Scientist: The target is a carrier domain-containing protein from Roseobacteraceae, possibly just one domain of it: MNETQVYTKLYDVFDEFFGLEQSEVVPELTADQVDGWDSLNHIRLMLKIQSEFGVKFSSGQISSLQNVGELANILVAKT

The starting antibody Fv, numbered sequentially along each chain, is: VH: QVQLQESGAEVMKPGASVKISCKATGYTVSDRAMEWMKQRPGGGLEYIGEIRLRRGSIYYNEKFKGKATFTADTSSNTAYMQLSSLTSEDSAVYYCARWEKQEQYWGQGTTLTVSS VL: DIELTQSPATLSVTPGDSVSLSCRASQSVFIHFHWYQQKSHEPPRLLIKYAETRASGIPSRFSGSGSGTDFTLSINSVETEDFGMYFCGQNYGGSVTFGGGTKLEIK

Folding the sequences together gives this model.
Amino acid sequence: MNETQVYTKLYDVFDEFFGLEQSEVVPELTADQVDGWDSLNHIRLMLKIQSEFGVKFSSGQISSLQNVGELANILVAKT
Amino acid sequence: QVQLQESGAEVMKPGASVKISCKATGYTVSDRAMEWMKQRPGGGLEYIGEIRLRRGSIYYNEKFKGKATFTADTSSNTAYMQLSSLTSEDSAVYYCARWEKQEQYWGQGTTLTVSS
Amino acid sequence: DIELTQSPATLSVTPGDSVSLSCRASQSVFIHFHWYQQKSHEPPRLLIKYAETRASGIPSRFSGSGSGTDFTLSINSVETEDFGMYFCGQNYGGSVTFGGGTKLEIK
Repeated sequence: MNETQVYTKLYDVFDEFFGLEQSEVVPELTADQVDGWDSLNHIRLMLKIQSEFGVKFSSGQISSLQNVGELANILVAKT
Repeated sequence: QVQLQESGAEVMKPGASVKISCKATGYTVSDRAMEWMKQRPGGGLEYIGEIRLRRGSIYYNEKFKGKATFTADTSSNTAYMQLSSLTSEDSAVYYCARWEKQEQYWGQGTTLTVSS
Repeated sequence: DIELTQSPATLSVTPGDSVSLSCRASQSVFIHFHWYQQKSHEPPRLLIKYAETRASGIPSRFSGSGSGTDFTLSINSVETEDFGMYFCGQNYGGSVTFGGGTKLEIK
């Protein structure tokens, strides 16, 4: 998938989990900027993304994500 | 299919206030923002701001703070925009719009004419 | 505010011609960039979303490209129903602004 396709799928996921508008989902977005993005929801989010994209994350990838841009880069590389 | 129906055209005197409505119909299960735009003669579009109907959270573009006031009625799925202290600069077509499942739907527009 | 600058202001073409419209952002809007078509007495209609994806029901003769600051709308073989106004718009990070428009008119 290219970057645009990855982001458009992420918009639906971030809406479902956090109620974000698509305009809020930008590469610089971090968990501490989003109400409800805690450790539990981070794990749930990552599992949902694995299912939606048909990918597998390492535990290091899950724990070290800094922002949505890093997540998207991993998804482009794995799809 | 989502449809947005706005209230009818208005002719107002300077200094008056007007309230424009935007009713969403069709399948609209999400709490998406209702956006408001202004289009002056000559075609320029300006974003006024937005309101979420269920949560009631509101954002105003700085240019329109004090000019526009948003409210909503969740039972009728209707957003409202009030424009106060009208001047000729407020003469425009006003649109509501909404993103739903990555498609954007627009109301038909409400023409406001402010004349002395 | 993020300013969007459209060019040209007017394109005069014959049906069957292919054209490109340009829009430049004053700073990066990433892919949060959209093209709209507006015909006389109608609201804007979403044409291209997220820089390159056609909105539902939009014919394949319309295509978009670009990312960041420079964006292009292309119309391959203009049809008579394509004449009208074209606007670009961005909604990066909750900021919303529009370009001044390009009028596509019959030659």

Structures and outcomes alike come from computation, not from an assay.

Using H: and L: for the heavy and light chains, and no prefix for the target, what happens with leucine in place of L:Phe30 and phenylalanine in place of L:Tyr92?

Colleague: Predicted binding is about the same. Leucine lies against the target's Glu3, Tyr7 and Pro27, as the original ring does. L:Phe92 lacks the hydroxyl that hydrogen-bonds to Glu28, but keeps Val26 and picks up Pro27. Elsewhere, new contact with Tyr11 may offset losses such as the salt bridge from H:Arg52 to Glu21. The starting design remains the running best.

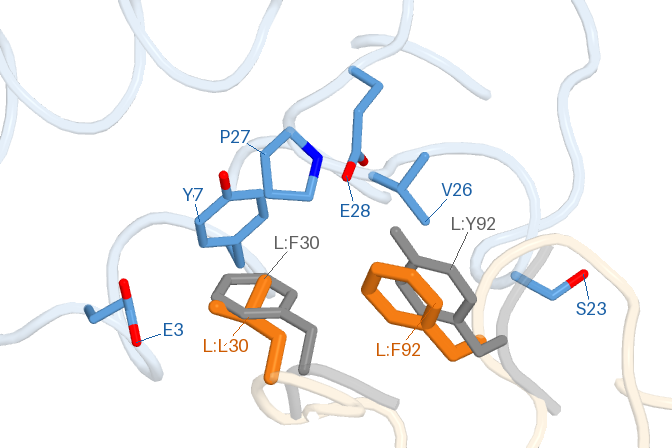
Leucine in place of L:Phe30 and phenylalanine in place of L:Tyr92, with old side chains gray, new ones orange, and target residues including Tyr7, Pro27 and Glu28 blue. Dashes in these pictures mark polar contacts in a single prediction; the description keeps to bonds found in a majority of the models.

Scientist: What about isoleucine in place of H:Arg55?

Colleague: The edit is computed to be neutral and is not kept. This CDR-H2 arginine only grazes Gly19, and isoleucine has no lasting contact, so there seems little to lose or gain here.

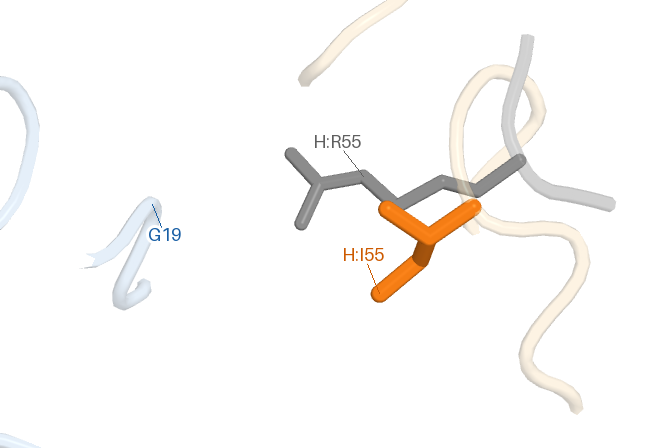
Isoleucine in place of H:Arg55, shown with the target's Gly19.

Scientist: And tyrosine in place of L:Phe30, with phenylalanine in place of L:Tyr92?

Colleague: That mutant is predicted to impair binding, so the running best stands. Its position on the target is too uncertain to say what becomes of the contacts around Tyr7 and Glu28. The same L:Phe92 is tolerated alongside L:Leu30, which points to the tyrosine, at least in this pairing.

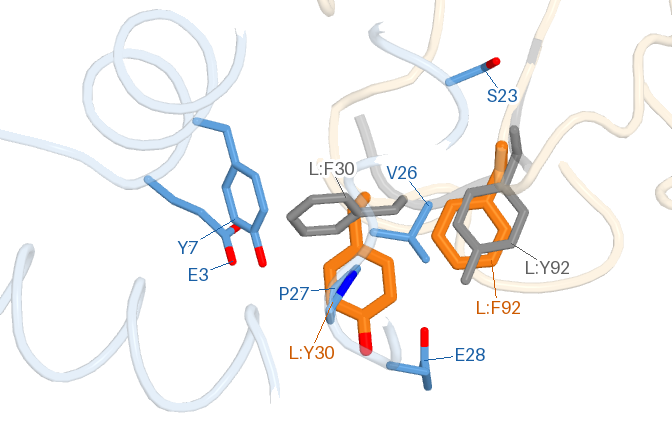
Tyrosine in place of L:Phe30 and phenylalanine in place of L:Tyr92, with the target's Glu3, Tyr7, Pro27 and Glu28.

Scientist: How does leucine in place of L:Asn91 fare?

Colleague: It is less likely to bind, by the model, and is set aside. This CDR-L3 asparagine rests against Ser23, which leucine hardly reaches. L:His32 also loses Val26, and H:Arg32 loses its hydrogen bond to the Leu20 backbone. A compact polar amide probably suits the neighboring serine better than a branched hydrocarbon does.

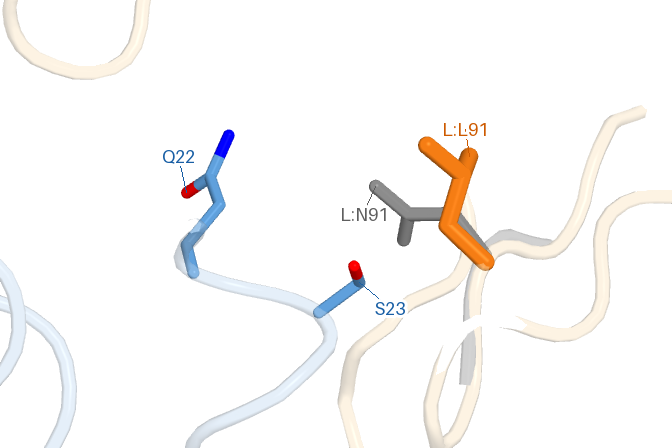
Leucine in place of L:Asn91, with the target's Gln22 and Ser23.

Scientist: What does histidine in place of H:Gln102 do?

Colleague: It is predicted to improve binding, and this mutant becomes the running best. In CDR-H3, glutamine touches Thr8 and hydrogen-bonds to its backbone and to Asp12. Histidine gives up the backbone bond, but retains the rest and adds contact with Tyr11. Its ring plausibly covers this helix better while still offering the aspartate a polar partner. That apparently outweighs the loss of the L:Ile31 contact with Tyr7 and the L:Tyr50 hydrogen bond to Gln22.

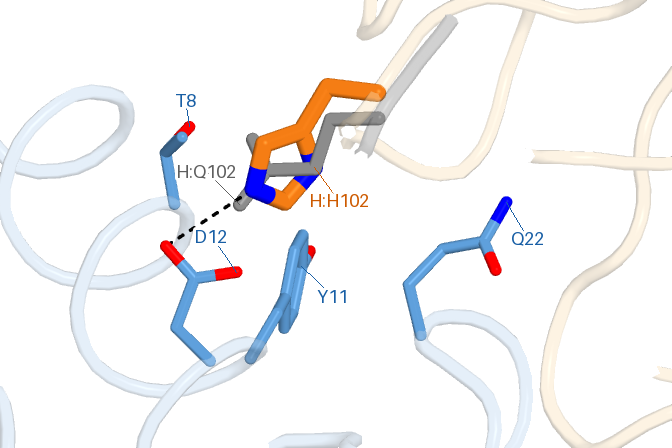
Histidine in place of H:Gln102, with the target's Thr8, Tyr11 and Asp12.

Scientist: Suppose we have glutamine in place of H:His102 and threonine in place of L:Ile31?

Colleague: The pair is expected to reduce affinity sharply, and neither edit is kept. Glutamine regains its bond to the Thr8 backbone and still reaches Tyr11 and Asp12. In CDR-L1, isoleucine sits against Thr4, whereas the smaller, more polar threonine only brushes Thr4 and Tyr11. Undoing the histidine probably costs something, and looser contact at L:31 may add to it.

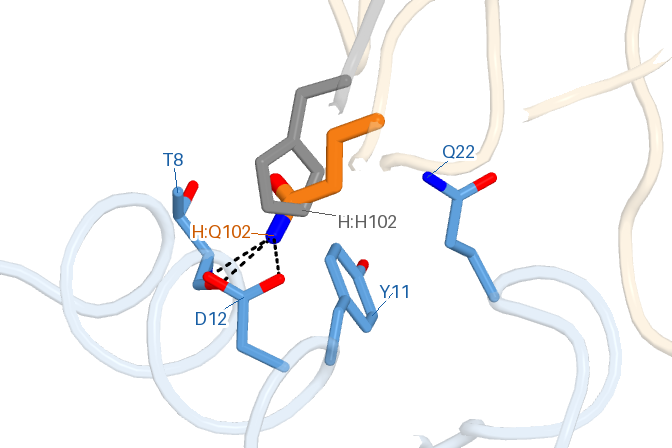
Glutamine in place of H:His102, with the target's Thr8, Tyr11, Asp12 and Gln22.

Scientist: How about threonine in place of H:His102 and arginine in place of L:His32?

Colleague: This mutant is far less likely to bind, by the model, and is dropped. No reliable bound arrangement emerges. In the running best, L:His32 hydrogen-bonds to Tyr11 and the backbones of Gln22 and Val25. A long, charged arginine may not fit there, and threonine may be too short to replace the ring at H:102, but the effects cannot be separated.

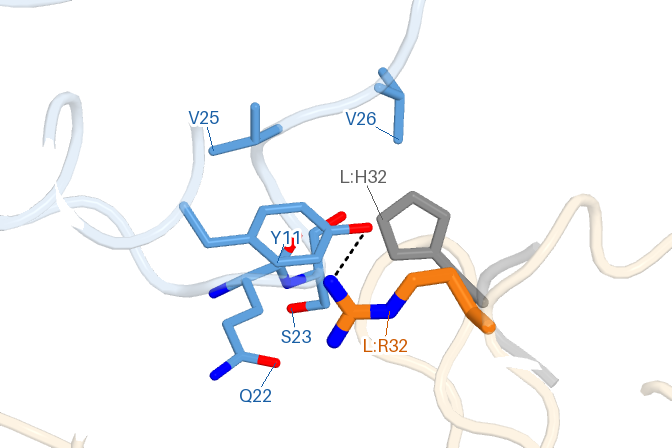
Arginine in place of L:His32, with the target's Tyr11, Gln22, Ser23, Val25 and Val26.

Scientist: What comes of tryptophan in place of L:Tyr92?

Colleague: It is computed to be strongly unfavorable, so tyrosine stays. Both rings lean on Val26, but tryptophan loses the hydrogen bond to Glu28, and a regained bond from L:Tyr50 to Gln22 does not compensate. The earlier mutant with L:Leu30 and L:Phe92 loses the Glu28 bond at no net cost, so the indole's bulk may also matter.

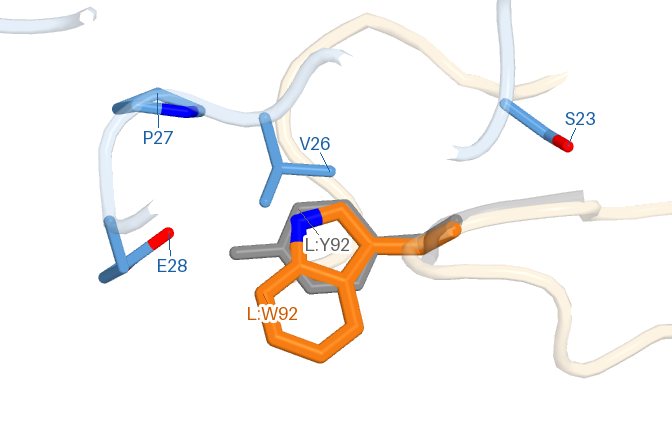
Tryptophan in place of L:Tyr92, with the target's Val26, Pro27 and Glu28.

Scientist: And leucine in place of L:His32, together with aspartate in place of L:Glu52?

Colleague: These edits are predicted to boost binding, and both enter the running best. Leucine trades histidine's hydrogen bonds for close contact with Gln22 and Ser23. In CDR-L2, the shorter aspartate rests against Thr4, to which glutamate makes a hydrogen bond. Meanwhile H:Arg32 gains a hydrogen bond to Gln22, and H:His102 settles against Asp12. Leucine may be easier to bury than a polar ring, though either edit could be responsible.

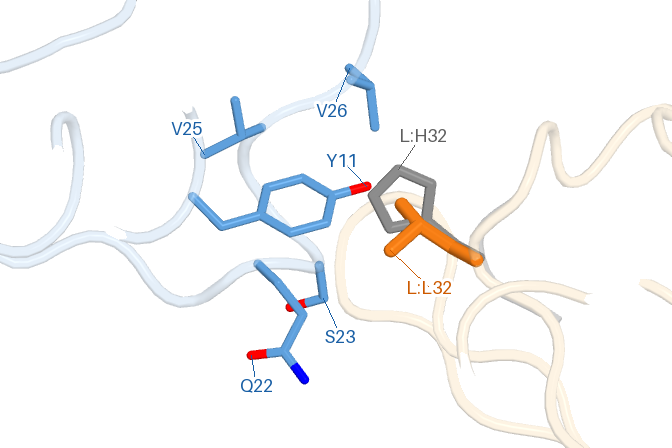
Leucine in place of L:His32, with the target's Tyr11, Gln22 and Ser23.

Scientist: What follows from glutamate in place of L:Tyr50 and proline in place of L:Gly93?

Colleague: Binding is predicted to diminish greatly, and the running best is unchanged. The mutant cannot be placed with any certainty, so only the old contacts offer clues. Tyrosine lies against Tyr11 and Gln22, and glutamate would replace that ring with a negative charge facing an acidic target. Glycine shares a backbone hydrogen bond with Ser23, which proline, rigid and lacking an amide hydrogen, could disrupt.

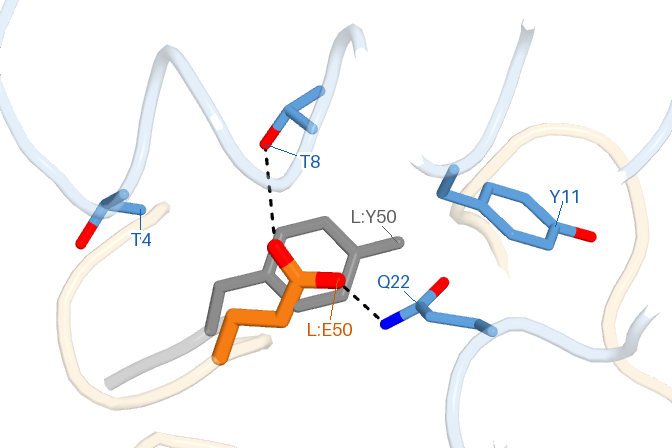
Glutamate in place of L:Tyr50, with the target's Thr4, Thr8, Tyr11 and Gln22.

Scientist: What about phenylalanine in place of H:Trp99 and leucine in place of L:Phe30?

Colleague: Together they are expected to reduce affinity substantially, so both are discarded. Tryptophan contacts Gln22 and L:Phe30 covers Glu3, Tyr7 and Pro27, but the mutant's contacts are unresolved. Because L:Leu30 is tolerated in an earlier setting, suspicion falls on the smaller ring at H:99, although no mutant isolates it.

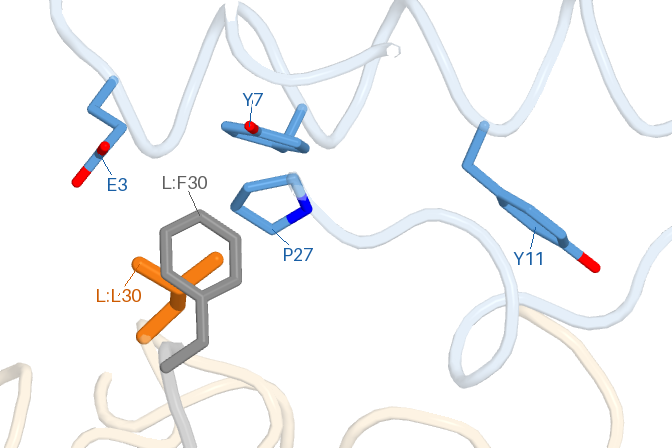
Leucine in place of L:Phe30, with the target's Glu3, Tyr7 and Pro27.

Scientist: How do leucine in place of L:Ile31 and proline in place of L:Leu32 turn out?

Colleague: They are predicted to impair binding severely and are not carried forward. L:Leu31 keeps Thr4 and adds Tyr7, but proline only skims Tyr11 and Gln22, giving up leucine's fit against Gln22 and Ser23. Although L:Tyr50 gains contacts, H:Arg32 loses its bond to Gln22 and L:Phe30 leaves Glu3. Proline may be distorting CDR-L1, though its partner edit could contribute.

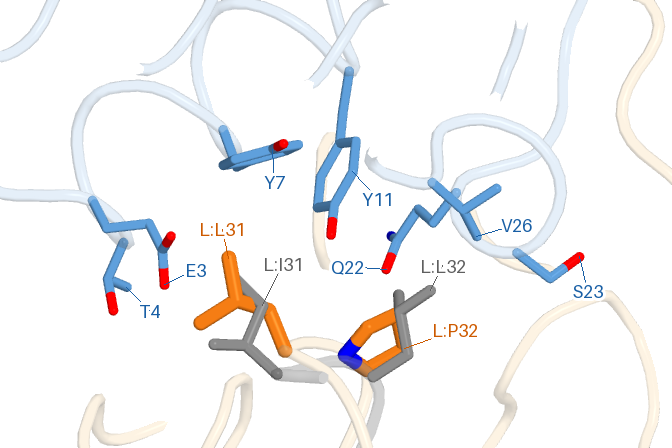
Leucine in place of L:Ile31 and proline in place of L:Leu32, with the target's Thr4, Tyr7, Tyr11, Gln22 and Ser23.

Scientist: And phenylalanine in place of L:Asn91?

Colleague: That edit is computed to be unfavorable, so asparagine stays. Like leucine at this position, phenylalanine makes only glancing contact with Ser23. Gln22 gains a bond to L:Tyr50 but loses its contacts with H:Arg32 and L:Leu32. Both replacements suggest that this spot prefers something small and polar.

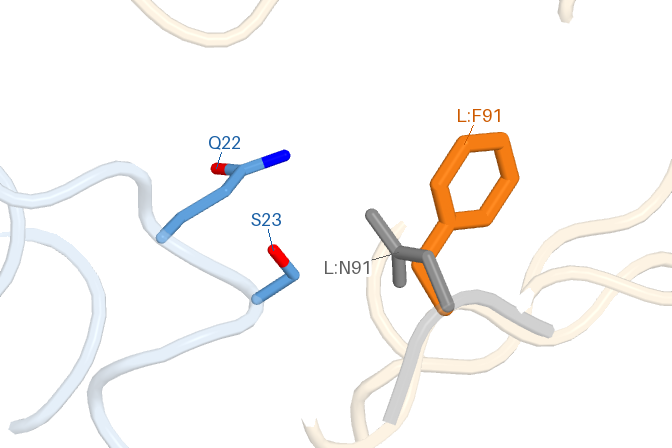
Phenylalanine in place of L:Asn91, with the target's Gln22 and Ser23.

Scientist: What happens with threonine in place of H:Ser30?

Colleague: Expected affinity is essentially unchanged, and so is the running best. Serine has no persistent contact and threonine merely grazes Asp15, so the extra methyl group in CDR-H1 probably lies too far out to matter.

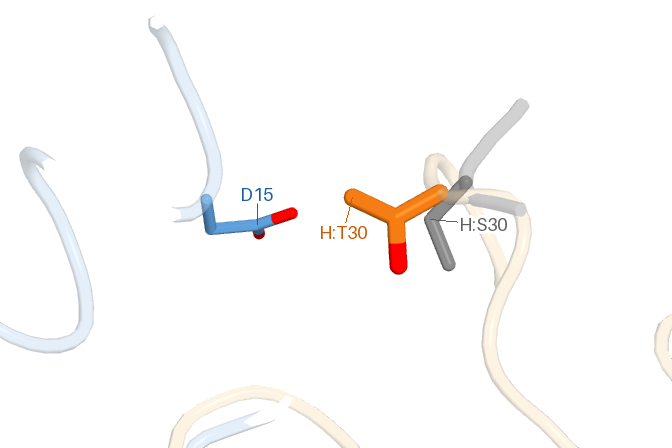
Threonine in place of H:Ser30, shown with the target's Asp15.

Scientist: What about isoleucine in place of both L:Phe30 and L:Tyr92?

Colleague: By the model, that mutant is much less likely to bind, and it is left behind. L:Ile30 holds Pro27 but loses Glu3 and Tyr7, while L:Ile92 holds Val26 but cannot hydrogen-bond to Glu28. Despite added contact around Tyr11, L:Asn91 slips off Ser23 and H:Arg32 loses Gln22. Side chains that branch near the backbone may shift these loops, but neither edit can be singled out.

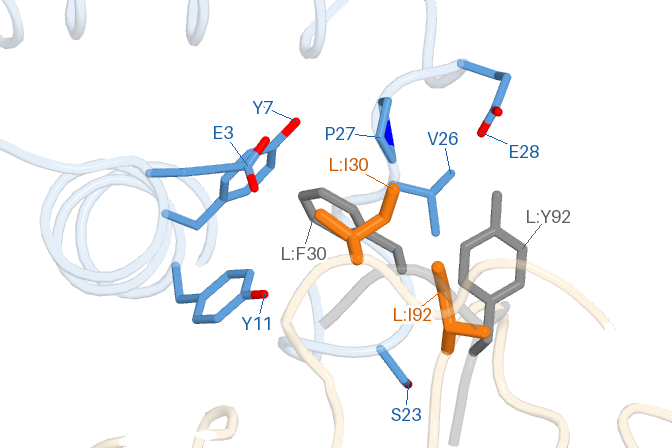
Isoleucine in place of L:Phe30 and L:Tyr92, with the target's Glu3, Tyr7, Val26, Pro27 and Glu28.

Scientist: And asparagine in place of H:Arg52, with serine in place of L:Phe30?

Colleague: The combination is expected to enhance affinity and becomes the running best. Arginine forms salt bridges with Glu21 and Glu24 and bonds to the Gly19 backbone, whereas asparagine simply hydrogen-bonds to Glu21. However, nearby H:Arg54 now engages Gly19 and forms a salt bridge with Asp15, perhaps because the shorter side chain makes room. Serine keeps only Pro27, which suggests that the ring's contacts with Glu3 and Tyr7 are dispensable here. Which edit drives the gain is unknown.

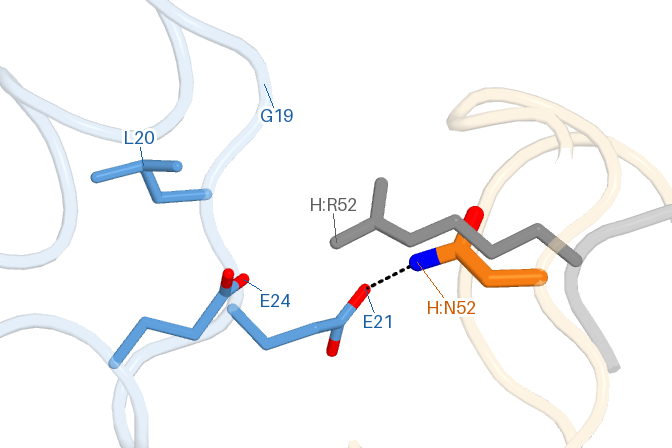
Asparagine in place of H:Arg52, with the target's Gly19, Leu20, Glu21 and Glu24.

Scientist: Which design is best overall?

Colleague: That one, which is predicted to improve binding greatly over the start and has a confidently modelled interface. It carries H:Asn52, H:His102, L:Ser30, L:Leu32 and L:Asp52: VH: QVQLQESGAEVMKPGASVKISCKATGYTVSDRAMEWMKQRPGGGLEYIGEINLRRGSIYYNEKFKGKATFTADTSSNTAYMQLSSLTSEDSAVYYCARWEKHEQYWGQGTTLTVSS VL: DIELTQSPATLSVTPGDSVSLSCRASQSVSILFHWYQQKSHEPPRLLIKYADTRASGIPSRFSGSGSGTDFTLSINSVETEDFGMYFCGQNYGGSVTFGGGTKLEIK

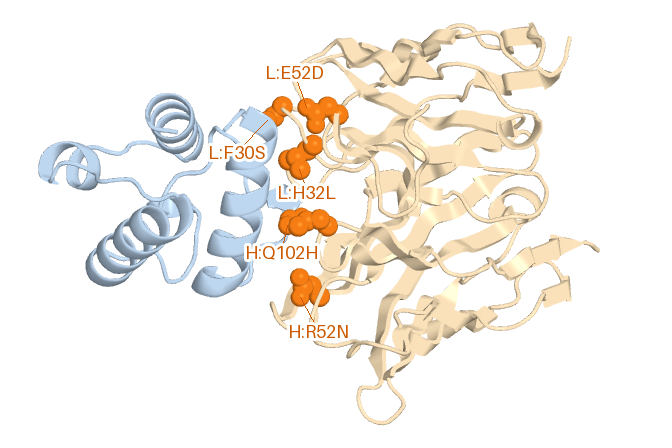
The whole final complex, with the target pale blue, the binder pale orange and side chains that differ from the start as orange spheres.

Scientist: So what does this target want from a binder?

Colleague: The predictions favor positive charges and hydrogen-bond donors facing its acidic patch of Asp15, Glu21 and Glu24. H:Arg32, H:Arg54 and H:Arg55 supply the salt bridges in the final design, while H:Asn52 and the H:Ala33 backbone bond to Glu21. Against Thr8, Tyr11 and Asp12, they favor a ring that can hydrogen-bond. That is H:His102, the only gain traced to a single edit.

Around Tyr11 and Gln22, the favored surface is aromatic or aliphatic, made of H:Trp99, L:Tyr50, L:Ile31 and L:Leu32. Ser23 is best met by compact L:Asn91 and the L:Gly93 backbone, and the stretch from Val26 to Glu28 by L:Tyr92. Short polar residues suffice at L:30 and L:52, beside Pro27 and Thr4.

The predictions argue against larger hydrophobic residues at L:91 and tryptophan at L:92. With less certainty, since these edits come in pairs, they also discourage proline at L:32 or L:93, arginine at L:32, glutamate at L:50, threonine at L:31 or H:102, tyrosine at L:30, isoleucine at L:30 and L:92 together, and a smaller ring at H:99.